A binder at this site had to cover exposed hydrophobic side chains while also satisfying the charged groups and backbone carbonyls among them, since burying a polar group without a partner carries a cost. The target was an oxidoreductase molybdopterin-binding domain-containing protein from Planctomycetaceae, possibly a single domain of it, and the binder was a nanobody (VHH).

Target sequence: MMTKLEITWKNYDSKILDHNQLTQLPADFHISDISKMISGRQGSGLKFRRLLESLKPDGTAIEKISLQASHDKFEKSIQWQLIPEEAVLVYEINGEEIPVEQGGPCRLYVPGTVVCGLAELDNCVNVKHLDRIDVELATV

Starting nanobody: QVQLVETGGGLVQPGGSLRLSCTASGFPLYLFHATWYRQAPGKQRELVAVINGFDGSTNYTDSVRGRFTISRDNTKNMVYLQMNSLKPEDTAVYYCNVNFNSSWGQGTQVTVSS

Here is the predicted structure of the unmutated complex.
Amino acid sequence: MMTKLEITWKNYDSKILDHNQLTQLPADFHISDISKMISGRQGSGLKFRRLLESLKPDGTAIEKISLQASHDKFEKSIQWQLIPEEAVLVYEINGEEIPVEQGGPCRLYVPGTVVCGLAELDNCVNVKHLDRIDVELATV
Amino acid sequence: QVQLVETGGGLVQPGGSLRLSCTASGFPLYLFHATWYRQAPGKQRELVAVINGFDGSTNYTDSVRGRFTISRDNTKNMVYLQMNSLKPEDTAVYYCNVNFNSSWGQGTQVTVSS
Repeated sequence: MMTKLEITWKNYDSKILDHNQLTQLPADFHISDISKMISGRQGSGLKFRRLLESLKPDGTAIEKISLQASHDKFEKSIQWQLIPEEAVLVYEINGEEIPVEQGGPCRLYVPGTVVCGLAELDNCVNVKHLDRIDVELATV
Repeated sequence: QVQLVETGGGLVQPGGSLRLSCTASGFPLYLFHATWYRQAPGKQRELVAVINGFDGSTNYTDSVRGRFTISRDNTKNMVYLQMNSLKPEDTAVYYCNVNFNSSWGQGTQVTVSS
């Protein structure tokens, strides 16, 4: 499956980013060493908060996001303030697009979370097969 | 490395036209909100025109609305500012930038005088 990540913004059109667009983002958006997050693997990720804050509609603020994996019909909603600066959107493993069997098209990694179901910010946010993010914007 | 380079400024008489170009390197410009700003001597930098990376919509400060047009060329990674019916008060150094970048280029000087 070709990498496609859809980001939707309430009351605005969606954006679809493919692998080439993700790789072409500014270098300071990228983390090129994900080996400490996914042991024994080389790959590329994006600073998640920097990505969404830079792509949001002008003059808006993000309040809440819904992380979705269509492959598994999975959804996790979380308040934006709870997503740490260390969150990484992984879009490449071993120099290649992530195949479905390895959790493609994208994976979200948030370090140090507790077991899924035990907290508002927990391991449920470490979504595999991430292909859609719905963004709820605040009115400020 | 993110870089934005402004070109196309010059000396023009009142009522004339100029087209400014902004060339981006190190990132795909069209994904982001691009803005033209200007700064006259002794004044603060002010917003002139924006093209929204989200949907391509445009907006302008009141003093240039109807005279200036912002546009982009995604294949060349460029944003333009077409300036028509130029007035002496449009004299300034013009800068382009994107919403995530805190650094400024050298700008391009526009001078409107007889």

All structures and outcomes here were computational, predicted rather than measured.

In the starting model, the nanobody's CDR1 reached from target Leu17 and the Gln21–Phe29 stretch to Ser54–Asp58, where a helix ran into a loop (numbering was sequential along each chain). CDR2 met the target's Trp9–Lys15 segment and Pro57, while CDR3 touched its Pro26, Phe29 and Ser54. Each round mutated the parent sequence, meaning the best design up to that point, and was compared with it.

## Round 1: positions 27 and 31

The CDR1 pair p.Phe27Leu + p.Leu31Ala scored below the parent sequence and was dropped. Binder Phe27 had rested on target Pro26, and binder Leu31 on the target's strand residue Leu17. The variant could not be placed reliably. Both mutations shrank a hydrophobic side chain, so lost packing was a plausible cause, though their effects could not be separated.

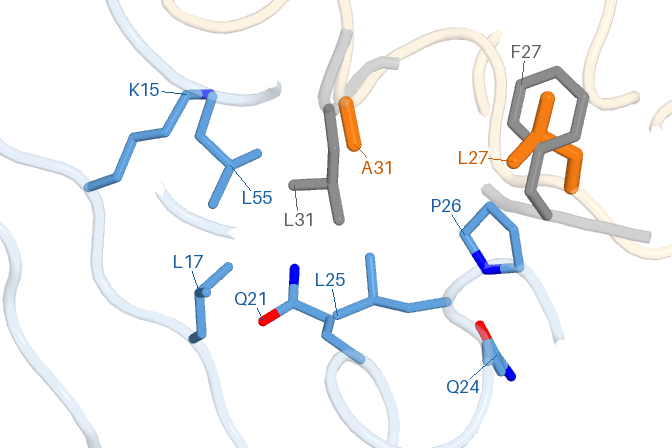
The p.Phe27Leu + p.Leu31Ala variant is overlaid on the parent pose, with old side chains in gray, new ones in orange and target residues, including Leu17 and Pro26, in blue. Dashes in these pictures mark polar contacts in a single prediction; the text follows the consensus of the predictions, so the two can differ.

## Round 2: position 99

In CDR3, p.Asn99His was disfavored by the calculation and was not kept. Binder Asn99 had hydrogen-bonded to the backbone of target Ser54, near the end of a helix. No dependable pose emerged with histidine. It can also donate a hydrogen bond, but its rigid ring may have presented the donor at an unsuitable angle.

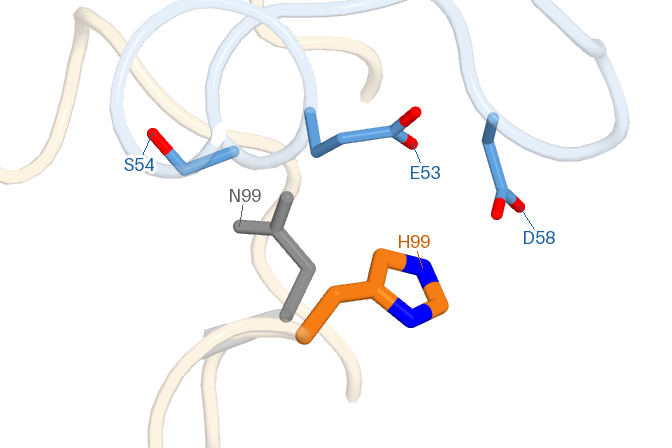
The p.Asn99His mutation is shown with target Glu53, Ser54 and Asp58.

## Round 3: position 100

The CDR3 mutation p.Phe100Tyr was expected to reduce affinity sharply, and the parent sequence stood. Binder Phe100 had nestled against target Pro26 and Phe29. Tyrosine adds only a hydroxyl, which may have been costly to fit or desolvate in that nonpolar patch, but the variant's position was too uncertain to confirm this.

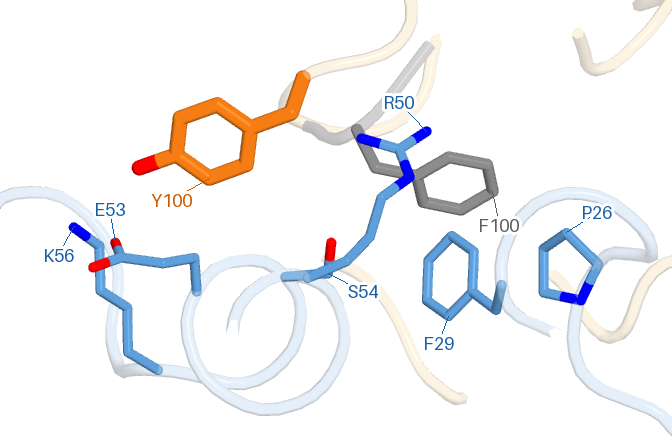
An overlay on the parent pose shows p.Phe100Tyr near target Pro26, Phe29 and Ser54.

## Round 4: positions 27 and 53

Combining p.Phe27Gly + p.Gly53Gln gave a variant that scored far below the parent sequence and was discarded. In the parent, the CDR1 ring of Phe27 covered target Pro26, and the backbone of Gly53 in CDR2 hydrogen-bonded to target Lys15. The new contacts could not be established. Removing the ring, loosening CDR1 or crowding CDR2 could each have contributed.

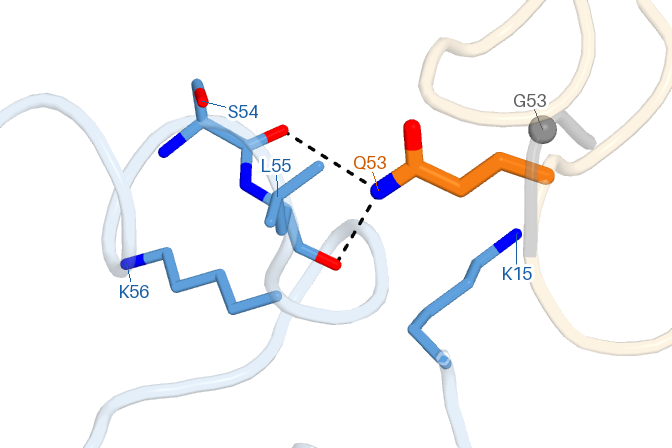
The p.Gly53Gln mutation appears with target Lys15, Ser54, Leu55 and Lys56.

## Round 5: position 28

The calculation disfavored p.Pro28His, so proline stayed. This CDR1 residue had lain against the target's helical Gln24, whereas the histidine variant had no well-defined binding mode. Proline restricts the backbone as well as offering a compact nonpolar surface, and either property may have mattered.

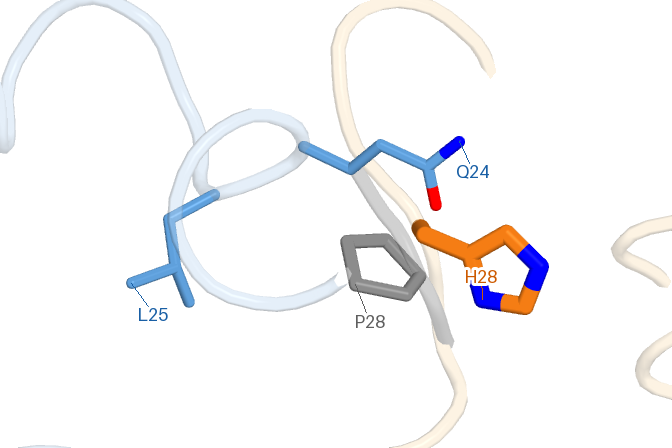
Target Gln24 and Leu25 are drawn beside p.Pro28His.

## Round 6: positions 27 and 99

A large drop in affinity was predicted for p.Phe27Tyr + p.Asn99Tyr, which was set aside. The mutations altered both the CDR1 ring on target Pro26 and the CDR3 amide bonded to the target's Ser54 backbone, and left no trustworthy pose. A bulky phenol seemed unlikely to reproduce the asparagine's bond, although the added hydroxyl at binder position 27 could have shared the blame.

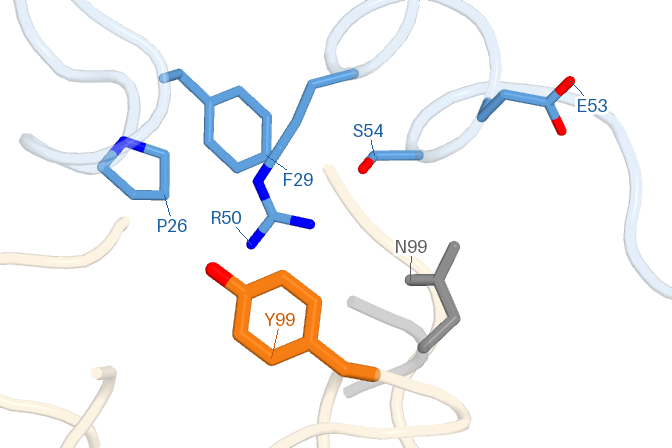
The p.Asn99Tyr mutation is superposed on the parent pose near target Arg50, Glu53 and Ser54.

## Round 7: positions 54 and 99

With p.Phe54Leu + p.Asn99Phe, the nanobody scored below the parent sequence, and neither mutation was retained. Binder Phe54 in CDR2 had contacted target Trp9, Tyr12, Asp13, Lys15 and Pro57. The variant's placement was unresolved. Leucine offered less surface, and phenylalanine at binder position 99 had no side-chain donor for the target's Ser54 backbone, but this round alone could not apportion the loss.

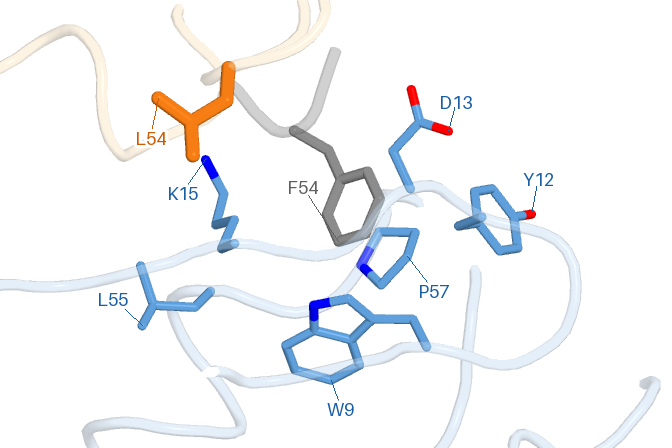
Laid onto the parent pose, p.Phe54Leu is shown with target Trp9, Tyr12, Lys15 and Pro57.

## Round 8: position 53

The CDR2 mutation p.Gly53Arg was expected to reduce affinity and was rejected. The glycine backbone had bonded to target Lys15, and no reliable complex was obtained with arginine. A long, positive side chain may have been hard to accommodate so close to the target surface and to that lysine.

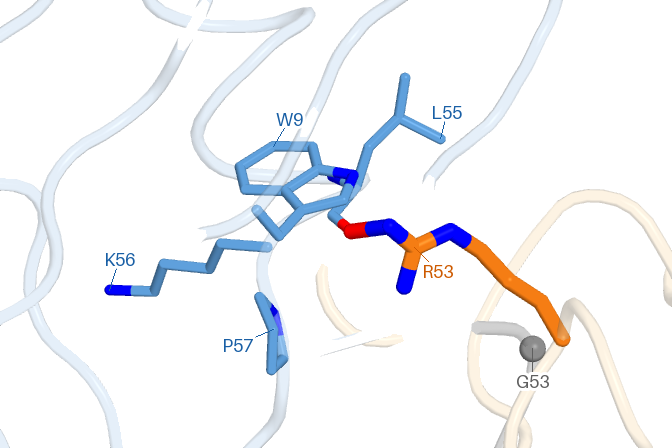
The p.Gly53Arg mutation is drawn with target Trp9, Leu55, Lys56 and Pro57.

## Round 9: positions 33 and 100

The calculation strongly disfavored p.His33Arg + p.Phe100Glu, leaving the parent sequence in place. His33 in CDR1 had hydrogen-bonded to the target backbone at Lys56 and Asp58 and leaned on Pro57 and Asp58. The variant could not be positioned with confidence. Trading the CDR3 ring on target Pro26 and Phe29 for a carboxylate was probably costly, though the loss of the histidine may also have counted.

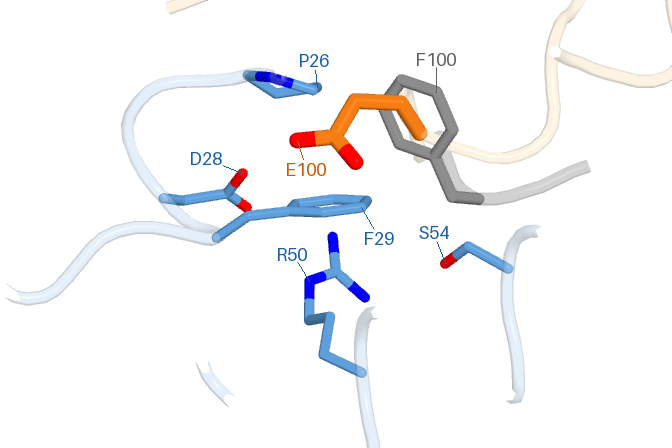
An overlay on the parent pose places p.Phe100Glu among target Pro26, Asp28, Phe29 and Arg50.

## Round 10: positions 27 and 99

The pair p.Phe27Tyr + p.Asn99Leu scored far below the parent sequence and went no further. Its modelled contacts were too uncertain to interpret. Leucine is about the size of asparagine, but its side chain could not have bonded to the target's Ser54 backbone. As in round 6, the tyrosine replacing the phenylalanine on target Pro26 was another possible cause.

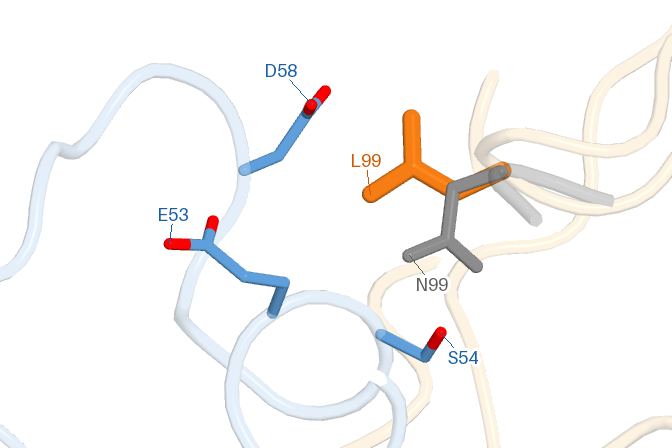
The p.Asn99Leu mutation is superposed on the parent pose beside target Glu53, Ser54 and Asp58.

## Round 11: positions 28 and 30

In CDR1, p.Pro28Thr + p.Tyr30Ser was expected to reduce affinity and was not adopted. Binder Pro28 had touched target Gln24, and binder Tyr30 had hydrogen-bonded to target Gln21. With no firm pose for the variant, the likely explanations were a more flexible loop, a serine too short to reach Gln21, or both.

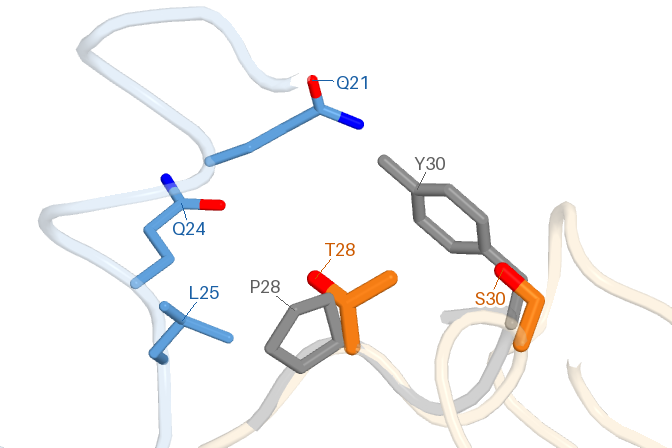
Target Gln21, Gln24 and Leu25 accompany p.Pro28Thr + p.Tyr30Ser.

## Round 12: position 54

The CDR2 mutation p.Phe54Ser scored about level with the parent sequence, which was retained. The ring's packing against target Trp9, Tyr12, Asp13, Lys15 and Pro57 gave way to a serine that only grazed Asp13 and Lys15. Meanwhile, binder Asp55 settled against target Asp13. That contact may have compensated, or the ring may have contributed less than its broad footprint suggested.

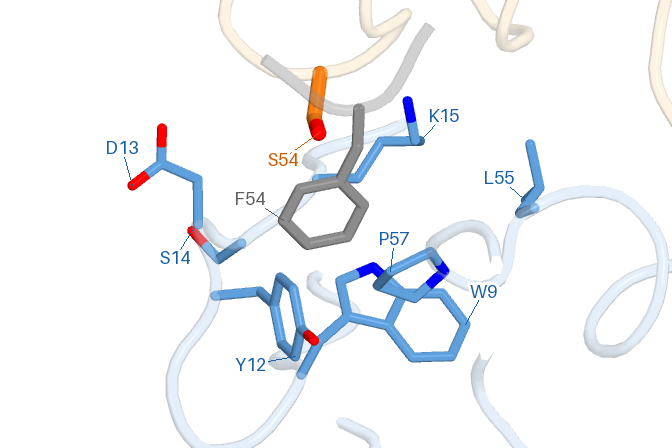
The p.Phe54Ser mutation is shown with target Trp9, Tyr12, Asp13, Lys15 and Pro57.

## Round 13: position 99

On its own, p.Asn99Phe was disfavored by the calculation and was dropped. The CDR3 side chain lost its donor for the target's Ser54 backbone, and no convincing pose remained. This mutation was thus sufficient for a loss like that in round 7, supporting the inference that the position needed a well-placed polar group.

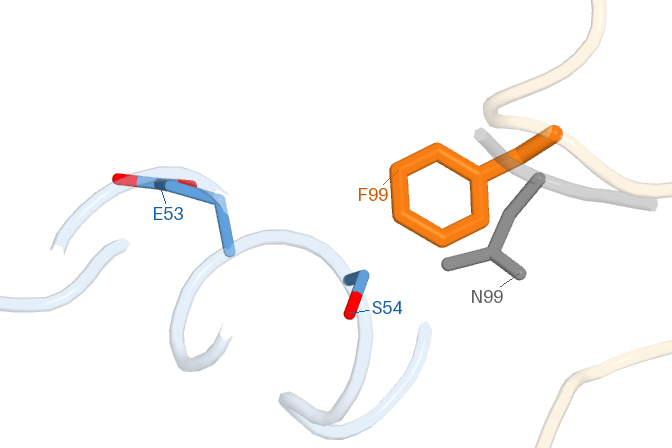
Target Glu53 and Ser54 are drawn next to p.Asn99Phe.

## Round 14: position 30

For p.Tyr30His, lower affinity was predicted, so CDR1 kept its tyrosine. That residue had hydrogen-bonded to target Gln21. The shorter histidine may have failed to span the same distance, although the variant's binding mode was too uncertain to show it.

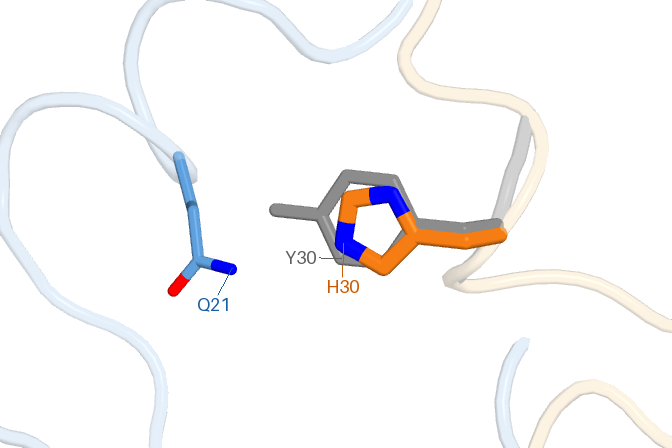
The p.Tyr30His mutation appears with target Gln21.

## Round 15: position 53

The CDR2 mutation p.Gly53Pro scored above the parent sequence and was carried forward. Where glycine had made a backbone hydrogen bond to target Lys15, proline only brushed that residue. Elsewhere, binder Phe100 gained packing against target Ser54, while binder His33 lost its bond to the target's Lys56 backbone. These exchanges did not clearly explain the gain. Proline may have stiffened the loop in a useful shape without the long side chain of glutamine or arginine.

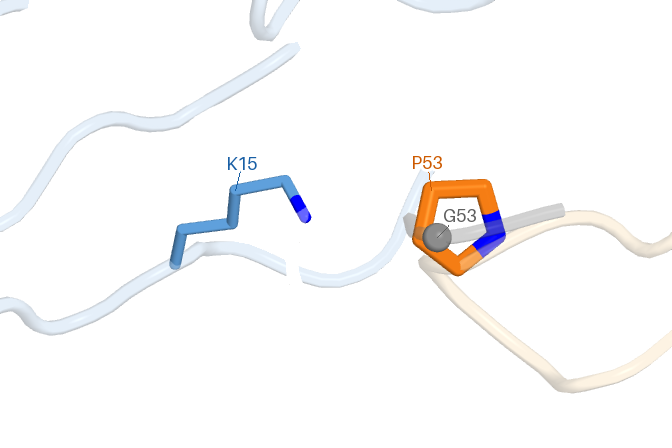
Target Lys15 is drawn beside p.Gly53Pro.

## Round 16: positions 99 and 102

The CDR3 pair p.Asn99Arg + p.Ser102Glu was expected to enhance affinity, and both mutations joined Pro53 in the parent sequence. Whereas Asn99 had bonded to the target backbone at Ser54, Arg99 did so at Glu53, Ser54 and Lys56 and formed a salt bridge with target Asp58. Binder Pro53 also picked up a backbone hydrogen bond to target Lys15.

Carbonyls left exposed at the end of a helix suit arginine, which carries several donors and a positive charge on a flexible arm. None of the earlier replacements at this position offered that combination. Binder residue 102 made no lasting target contact as serine or glutamate, so arginine was the likelier contributor, but it was not tested alone.

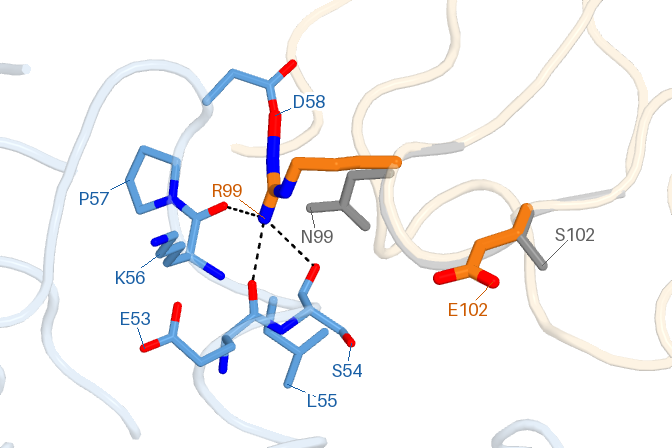
The p.Asn99Arg + p.Ser102Glu mutations are shown with the target stretch from Glu53 to Asp58.

## Round 17: position 50

The mutation p.Val50Lys was favored by the calculation and entered the parent sequence. Valine at this CDR2 position had made no consistent contact with the target, but the longer lysine formed a salt bridge with target Asp58. The gain probably came from giving that loop carboxylate another positive partner alongside binder Arg99.

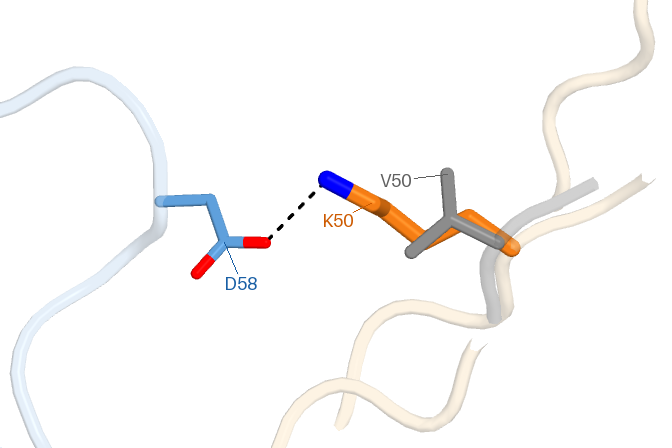
The p.Val50Lys mutation appears with target Asp58.

## Round 18: position 26

In CDR1, p.Gly26Lys scored far below the parent sequence and was not kept. Glycine had skimmed target Gln24, Leu25 and Pro26, and lysine retained only a faint contact with Gln24. So small a contact change did not account for so large a loss. Glycine may have allowed a backbone conformation that positioned the neighboring binder residues Phe27 and Pro28.

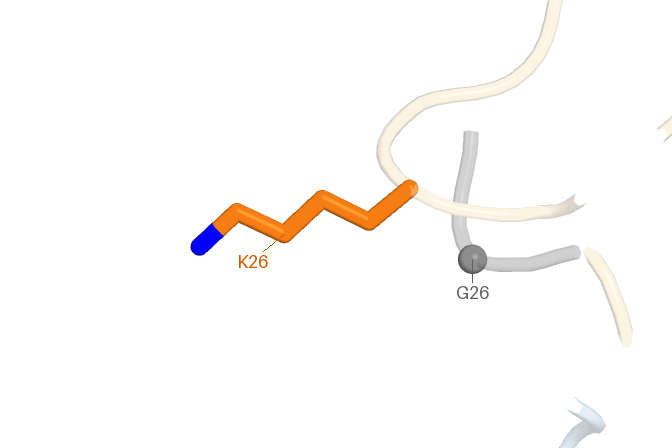
The p.Gly26Lys site is shown with the parent binder laid onto the new pose and no target residue near enough to draw.

## What the predictions favored

The best design came from round 17 and carried p.Val50Lys + p.Gly53Pro + p.Asn99Arg + p.Ser102Glu. It scored far above the starting nanobody, and its interface was predicted with confidence.

Final nanobody: QVQLVETGGGLVQPGGSLRLSCTASGFPLYLFHATWYRQAPGKQRELVAKINPFDGSTNYTDSVRGRFTISRDNTKNMVYLQMNSLKPEDTAVYYCNVRFNESWGQGTQVTVSS

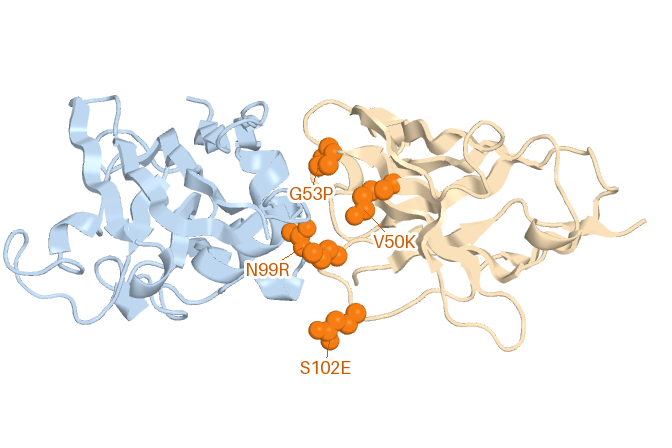
The whole final complex is shown with the target in pale blue, the binder in pale orange and side chains that differ from the start as orange spheres.

The predictions favored long, positive hydrogen-bond donors facing the target's Glu53–Asp58 stretch. Binder Arg99 engaged the backbone there, and both it and Lys50 paired with target Asp58. At binder position 53, near target Lys15, compact proline was preferred to glycine, and arginine was disfavored.

The nonpolar part of the interface rested on binder Phe100 against target Pro26 and Phe29, with binder Phe27 and Val2 also on Pro26. Binder Leu31 covered target Leu17, Phe32 covered target Leu25, Ser54 and Leu55, and His33 lay against target Pro57 and Asp58. Of these binder residues, only Phe100 was tested alone. The calculation also favored keeping binder Pro28 against target Gln24, Tyr30 within reach of target Gln21, and glycine at position 26. Binder Phe54, despite its broad contacts, could be exchanged for serine with little predicted effect.

The changes to avoid, by these predictions, were polar additions at binder position 100, rings or purely hydrophobic side chains at 99, histidine at 28 or 30, and lysine at 26. Every variant that replaced binder Phe27 was also disfavored, though always in company with another mutation.